A nanobody against subtilisin-like protease SBT3.6

The target was subtilisin-like protease SBT3.6 from Lamiales, possibly a single domain of it: MGYSETDINQLTGRPKSCKKSSNSVLDLNLPSITVPNLKGSVTITRTVTNVGDPNSKYEAVVVPPLGTVVKVNPKYLQFSPEVREMSFRVKITTLHKITTEYYFGSLSWSDGKHEVKIPISVRTEFPQVYGNN

The starting nanobody, numbered sequentially along the chain, was: QVQLQESGGGLVQAGDSLRLSCTTSGSTFSRLIMGWFRQAPGEEREFGASIFNGGATEYADSVKGRFTISRDNAKNTVYLQMNSLKAEDTAVYYCAATLPDTQTPDGYADYWGQGTQVTVSS

Predicted complex (target, then binder):
Amino acid sequence: MGYSETDINQLTGRPKSCKKSSNSVLDLNLPSITVPNLKGSVTITRTVTNVGDPNSKYEAVVVPPLGTVVKVNPKYLQFSPEVREMSFRVKITTLHKITTEYYFGSLSWSDGKHEVKIPISVRTEFPQVYGNN
Amino acid sequence: QVQLQESGGGLVQAGDSLRLSCTTSGSTFSRLIMGWFRQAPGEEREFGASIFNGGATEYADSVKGRFTISRDNAKNTVYLQMNSLKAEDTAVYYCAATLPDTQTPDGYADYWGQGTQVTVSS
Repeated sequence: MGYSETDINQLTGRPKSCKKSSNSVLDLNLPSITVPNLKGSVTITRTVTNVGDPNSKYEAVVVPPLGTVVKVNPKYLQFSPEVREMSFRVKITTLHKITTEYYFGSLSWSDGKHEVKIPISVRTEFPQVYGNN
Repeated sequence: QVQLQESGGGLVQAGDSLRLSCTTSGSTFSRLIMGWFRQAPGEEREFGASIFNGGATEYADSVKGRFTISRDNAKNTVYLQMNSLKAEDTAVYYCAATLPDTQTPDGYADYWGQGTQVTVSS
């Protein structure tokens, strides 16, 4: 990871138009997933609210952070006028037992025309020391 | 605060069907992920089935095709229809609920019922 958040903020300045959430077809209660100390697996539950077409169906599209497996259930969210808020589970499992830097991925909900991306940041933590630290 | 109350357990013969019910107290049922776990004597509690507030379901391999979970949000009730019951399905069945927007270890639920006994004789 060669770039920092400070560098990105300086390039864009302080954004004067933060319209990401106001233009989204899904409203996110928690807009990102961060796991700073993954040791094996973790389960994250999240909730989204449909603020777009009342009758819509979204499919999960996952780009797992390097060295992880990310599973999402359900794979589809079917909204209706009666069901506008849905929860889903994200299970993140490390493939290695070594402490790493943050690696990045995403979970997107897509209906073919719109995409709502939830960034995923994972740092594995295995504080058991090898003698070489 | 969420309280869960199971009902519908009992003694049945192998091959029979049984329907469990779980009623919740509180105004948050429609947002909960509901599930059923079971615990046979001398064994750890194991996942059976879950249902999300939008109706999607999950099943353990041992019950797929025989058990069906469903929910009725108007009645704050989740059901487990158990068909083709086997002796190995004998267990205490627990209703469970998971709050939205949480990060938990695997196999945990936020609320548990008291359990209802299901006994399957051959």

All structures and all shifts in binding described here came from computation, and none was measured.

Mutant 1. We begin in CDR3 of the nanobody, with D106N. The aspartate hydrogen-bonded to target S41 and T43 and formed a salt bridge with target K91. Predicted affinity increased, and this mutant became the current lead. The neutral asparagine only grazed T43, and binder D101 lost its packing against target R46. These losses do not explain the gain, but they suggest that the salt bridge was dispensable.

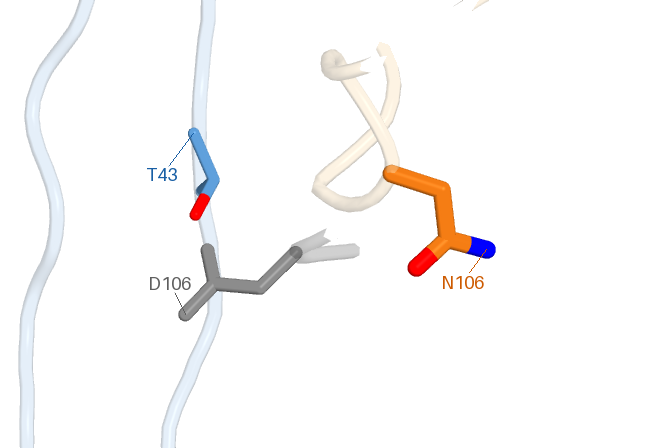
D106N is shown beside target T43, with the old side chain in gray, the new one in orange and target residues in blue. The close-ups each come from a single predicted structure, whose polar contacts are dashed; the text follows the consensus of the predictions, so the two can differ.

Mutant 2. Over in CDR2, the change was N53K, at an asparagine that hydrogen-bonded to the backbone of target S87. This was predicted to weaken binding greatly, and the current lead stayed. No reliable complex emerged, so we cannot say where the lysine went. Giving up a short amide suited to backbone bonding may have been costly in this setting.

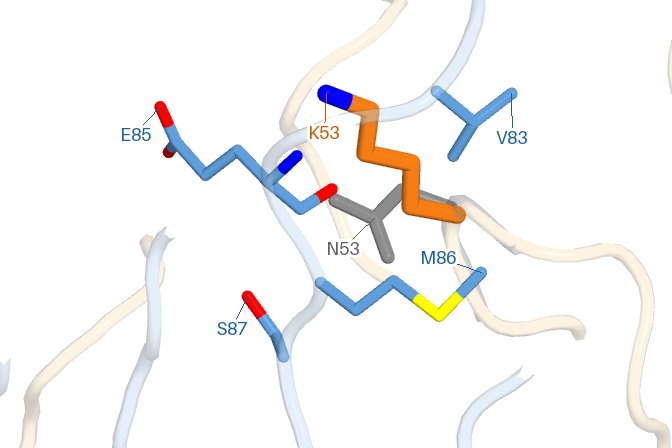
N53K is shown with target V83, E85, M86 and S87.

Mutant 3. S50M, also in CDR2, replaced a small serine that lay just within reach of target R89. The calculation strongly disfavored it and could not place the nanobody with confidence, so it was dropped. Methionine is longer and nonpolar, and it may have crowded the space needed by the arginine's charged tip.

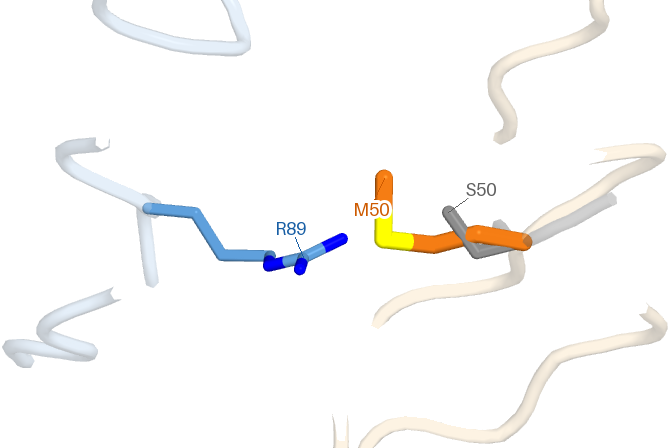
S50M is shown next to target R89.

Mutant 4. S50P+F52Q altered that serine along with a CDR2 phenylalanine, whose ring rested against target N73, P74, F88 and R89. The pair ranked much worse than the current lead and was set aside. Its binding geometry was uncertain. Proline can distort a strand, and glutamine lacks a broad, flat packing surface, so either change could have been responsible.

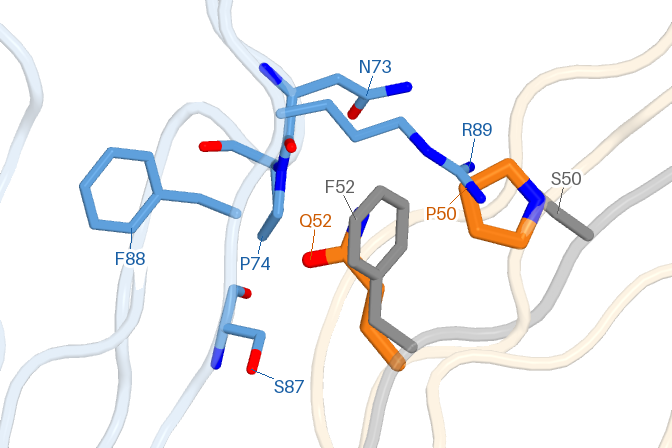
S50P+F52Q is shown with target N73, P74, S87, F88 and R89.

Mutant 5. F52Y added a hydroxyl to the same ring, amid target N73, P74, F88 and R89. The result was a better predicted binder, which took over as the current lead. Tyrosine kept all of that packing and added a hydrogen bond to the N73 backbone, although binder E58 lost its salt bridge with R89. The site seemed to suit an aromatic ring with a polar tip, able to cover the proline and phenylalanine while reaching an exposed backbone group.

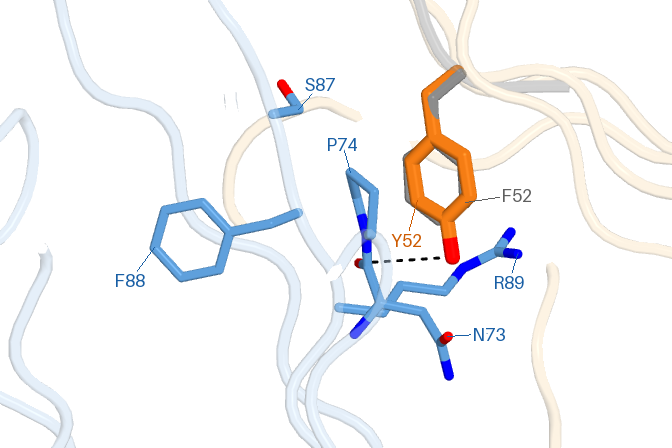
F52Y is shown among target N73, P74, S87, F88 and R89.

Mutant 6. Next came N53K+T104G. Binder N53 bonded to the backbone of target S87, while T104, in CDR3, paired its backbone with target T43 and also bonded to that backbone through its side chain. The calculation favored the combination, and both changes were carried forward. K53 packed against target E85, formed a salt bridge with it, and held S87 through its own backbone. G104 kept the backbone pairing with T43. Elsewhere, binder I33 shifted from target R89 to T45, and R89 gained a hydrogen bond from Y52 and a salt bridge from E58 while losing a bond to T98. Lysine beside glutamate makes chemical sense, yet N53K alone had fared badly. Its effect apparently depended on Y52, G104 or both.

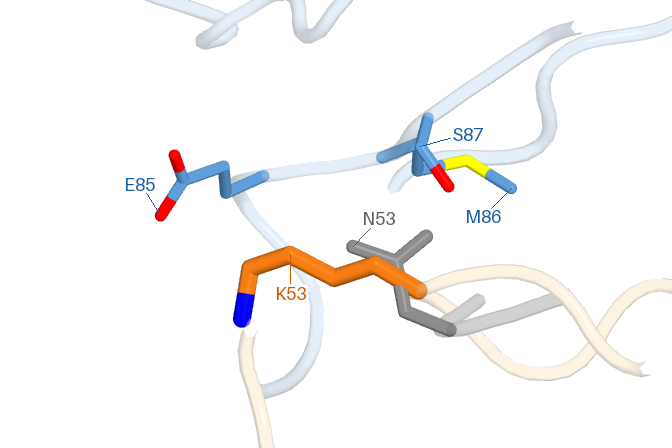
N53K is shown with target E85, M86 and S87.

Mutant 7. T98R+N106P made a pair of changes in CDR3. T98 lightly brushed target T45 and R89, and N106 by now hydrogen-bonded to target K91. Predicted affinity fell sharply, leaving the current lead in place, and no trustworthy structure was obtained. Arginine would bring a positive charge close to R89, while proline would restrict the loop and remove a backbone hydrogen-bond donor. The two effects could not be separated.

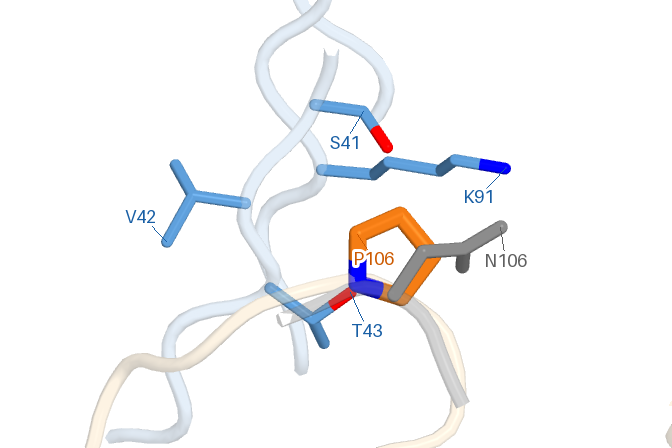
N106P is shown with target S41, V42, T43 and K91.

Mutant 8. T98N changed only that threonine, with its marginal contacts to target T45 and R89. This was predicted to strengthen binding, and it entered the current lead. The asparagine packed against T45 and hydrogen-bonded to R89. Binder I33 regained its contact with R89, while Y52 lost its hydrogen bond there. A compact, neutral amide probably suited the spot because it could accept a bond from arginine without adding much bulk.

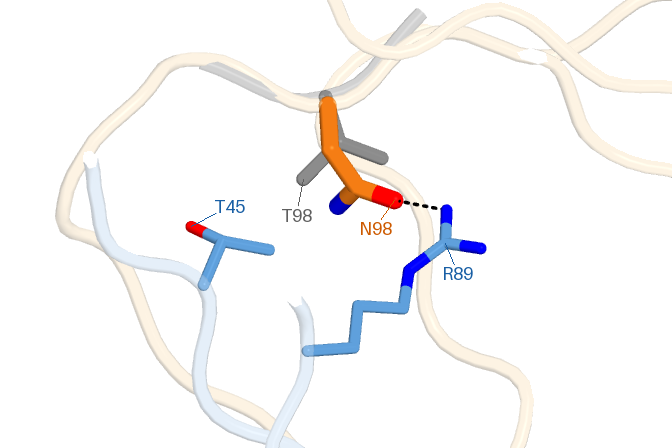
T98N is shown with target T45 and R89.

Mutant 9. Y108F removed the hydroxyl from a CDR3 tyrosine that lay against target T43. It was a far poorer predicted binder and was not kept. The complex could not be modelled reliably, and since the tyrosine had shown only packing with the target, its contacts offer no clear reason for so large a drop.

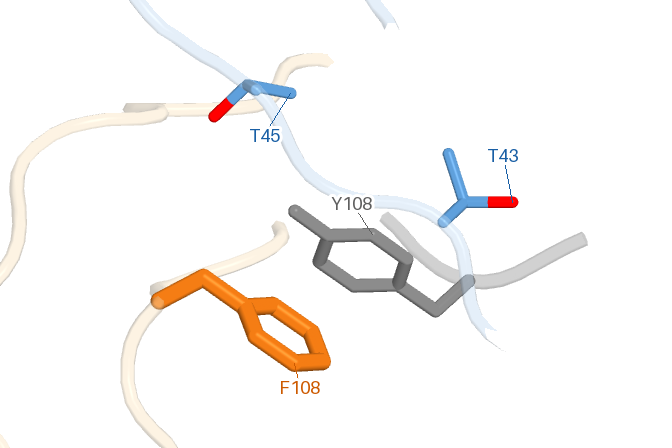
Y108F is shown near target T43 and T45.

Mutant 10. Q103V put a short, branched side chain in place of a CDR3 glutamine that packed on target I44. The mutant ranked far worse, and glutamine stayed. Valine still touched I44, but binder Y108 lost contact with target T43. Perhaps branching so near the backbone disturbed the loop. A more hydrophobic residue beside isoleucine was evidently not enough.

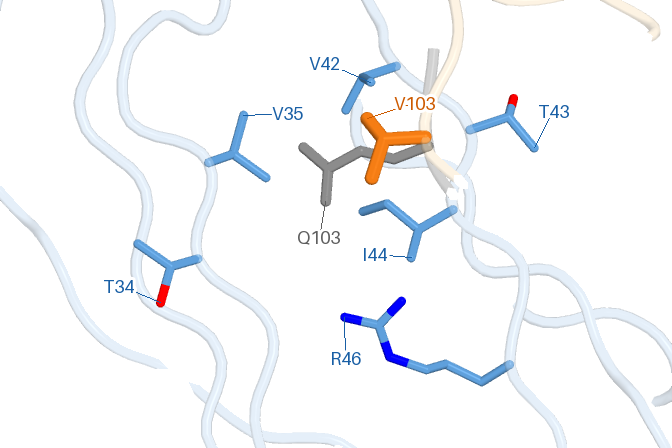
Q103V is shown with target T34, V35, V42, T43, I44 and R46.

Mutant 11. One position earlier, we had T102N. The binder's threonine paired backbone to backbone with target T45, and its side chain hydrogen-bonded to T45 as well. The change was heavily disfavored by the calculation and was discarded. With no dependable geometry to inspect, we can only suppose that losing the hydroxyl mattered in this version of the loop.

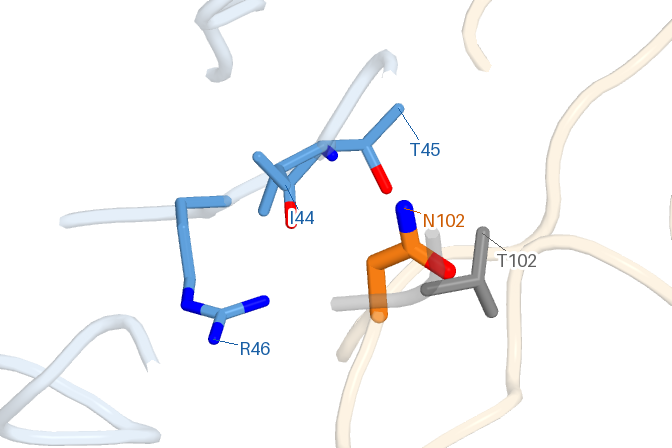
T102N is shown alongside target I44, T45 and R46.

Mutant 12. I33T took us to CDR1, where the isoleucine nestled against target T45, S87 and R89. Here predicted affinity decreased steeply, so the current lead was unchanged. No convincing complex formed. Isoleucine spanned two target strands, and the smaller, more polar threonine probably filled that space less well.

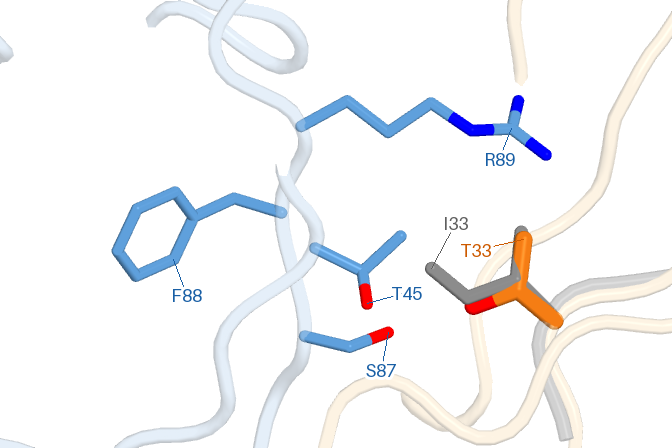
I33T is shown with target T45, S87, F88 and R89.

Mutant 13. Y52D exchanged the CDR2 tyrosine for aspartate, at the site where the ring covered target N73, P74, F88 and R89 and bonded to the N73 backbone. Binding was predicted to be much weaker, and tyrosine was retained. The mutant's placement was unresolved. An acid near R89 might look attractive, but aspartate would lose the ring's packing and put a charge beside nonpolar P74 and F88.

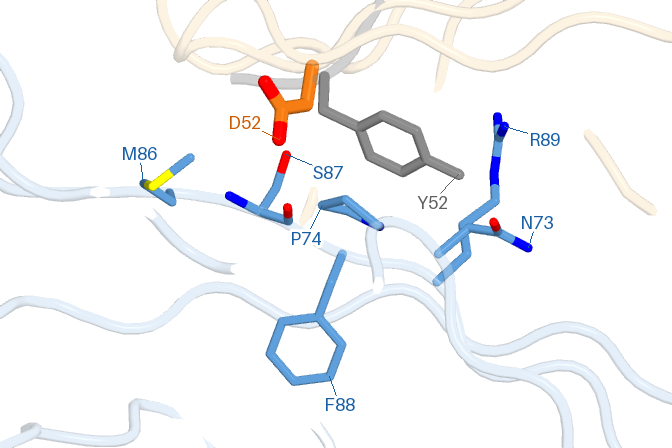
Y52D is shown with target N73, P74, M86, S87, F88 and R89.

Mutant 14. K53R swapped one positive residue for another. In the current lead, the lysine packed against target E85 and used its backbone to hold target S87. Arginine ranked much worse and was not adopted. It kept those contacts, packed on S87 and made a salt bridge with E85, but binder D101 lost its backbone pairing with target T45. The bulkier group may have shifted the nanobody enough to loosen CDR3, outweighing the local gains.

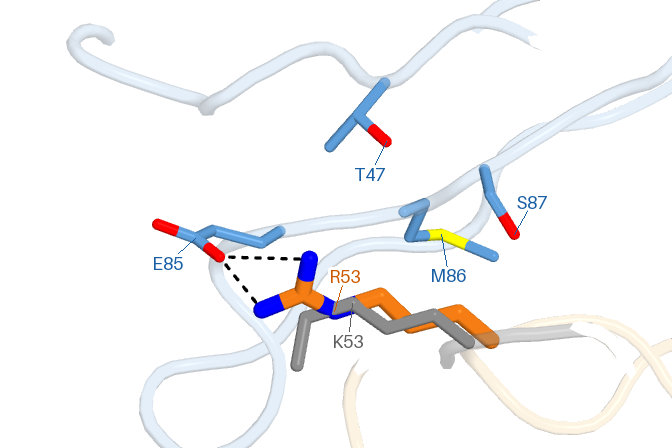
K53R is shown with target T47, E85, M86 and S87.

Mutant 15. Y52T+A56F removed one CDR2 ring and introduced another. Y52 sat against target N73, P74, F88 and R89, and A56 touched P74. This made a much poorer predicted binder, with no settled orientation, and the current lead stood. Threonine probably left the aromatic site underfilled, and phenylalanine may have been too large beside P74, though neither change was tested alone.

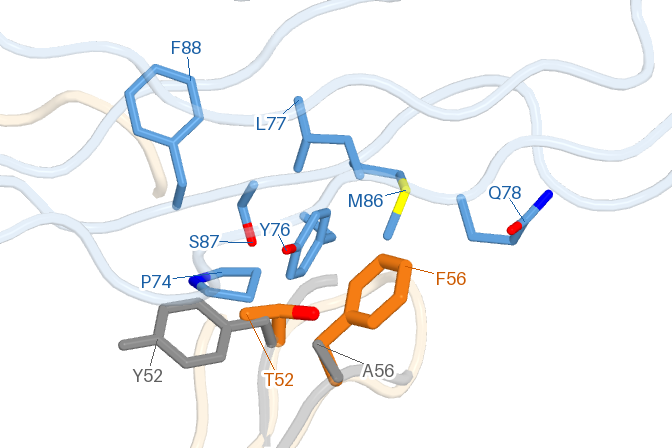
Y52T+A56F is shown with target P74, Y76, L77, Q78, M86, S87 and F88.

Mutant 16. I33D placed a negative charge at the CDR1 isoleucine that contacted target T45, S87 and R89. The calculation strongly disfavored it, and isoleucine remained. Again the modelled complex was unreliable. Taken with the threonine result, this suggested that the position needed nonpolar bulk, even with an arginine close by.

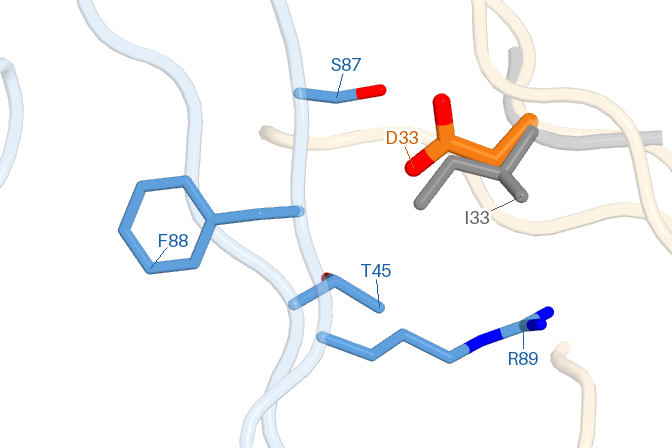
I33D is shown with target T45, S87, F88 and R89.

Mutant 17. D101F+G104M+N106Q altered CDR3 along its length. D101 hydrogen-bonded to target N29 and the T47 backbone, packed on L30 and R46, and paired its backbone with T45. G104 paired with target T43, and N106 bonded to and packed on target K91. Predicted affinity dropped a long way, and none of the changes was kept. No credible arrangement was found. Phenylalanine could not make the aspartate's side-chain hydrogen bonds, but the other enlarged residues may also have contributed.

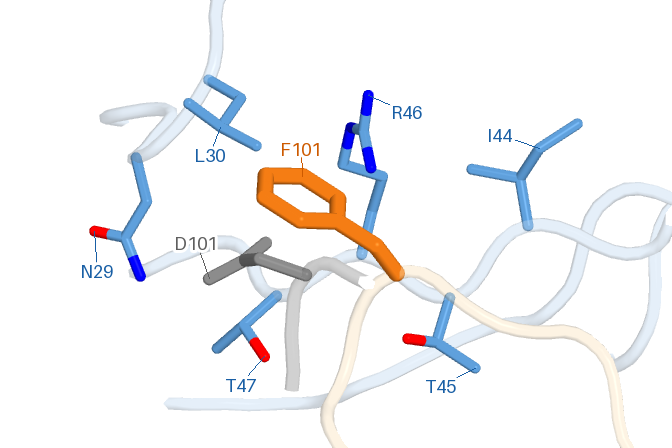
D101F is shown with target N29, L30, I44, T45, R46 and T47.

Mutant 18. T102N+G104T+Y108F also lay within CDR3. T102 held target T45 through both backbone and side chain, G104 paired with the target T43 backbone, and Y108 packed on T43. Together they were predicted to strengthen binding, and this became the current lead. N102 and the restored T104 kept the backbone pairing, while F108 now packed against target R89. Binder Q103 gained a hydrogen bond to the target T34 backbone, N106 paired its backbone with target S41, and Y52 bonded to R89 again, though I33 lost contact with that arginine. T102N and Y108F had each ranked far worse alone, so the changes seem to have acted jointly, perhaps by letting the loop follow the target strand further.

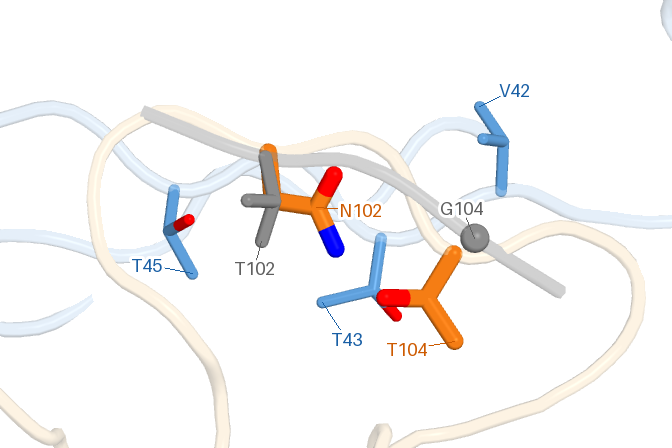
T102N and G104T are shown with target V42, T43 and T45.

That mutant was the best overall, with a confidently modelled interface and a far better ranking than the starting nanobody. It carried F52Y+N53K+T98N+T102N+D106N+Y108F, with position 104 back at its original threonine.

Its sequence was: QVQLQESGGGLVQAGDSLRLSCTTSGSTFSRLIMGWFRQAPGEEREFGASIYKGGATEYADSVKGRFTISRDNAKNTVYLQMNSLKAEDTAVYYCAANLPDNQTPNGFADYWGQGTQVTVSS

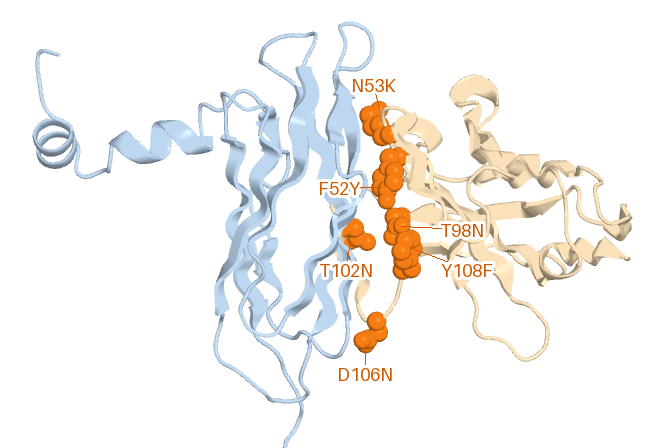
The final complex is shown with the target in pale blue, the binder in pale orange and the side chains that differ from the start as orange spheres.

So what did this target want from a binder? The predictions favored a CDR3 lying along the target strand from S41 to T47, with binder positions 101, 102, 104 and 106 pairing backbone to backbone. Aspartate at 101 also reached target N29 and T47, glutamine at 103 was preferred to valine beside I44, and neutral asparagine was preferred to aspartate at 106. The side chains at 102, 104 and 108 were best judged as a set.

On the neighbouring target surface, the predictions favored an aromatic residue at binder position 52, ideally tyrosine, over N73, P74, F88 and R89, and nonpolar isoleucine at 33 between T45 and S87. Target R89 was surrounded by hydrogen-bonding partners, including a small serine at 50 and an asparagine at 98, with E58 supplying the opposite charge. Lysine at 53 suited target E85, but only in the right background.

The calculations argued against polar replacements at 33, loss of the ring at 52, methionine at 50 and arginine at 53. Combinations that introduced proline or several larger side chains also fared poorly. Above all, they gave little reason to chase an extra salt bridge at the expense of the backbone pairing between CDR3 and the target.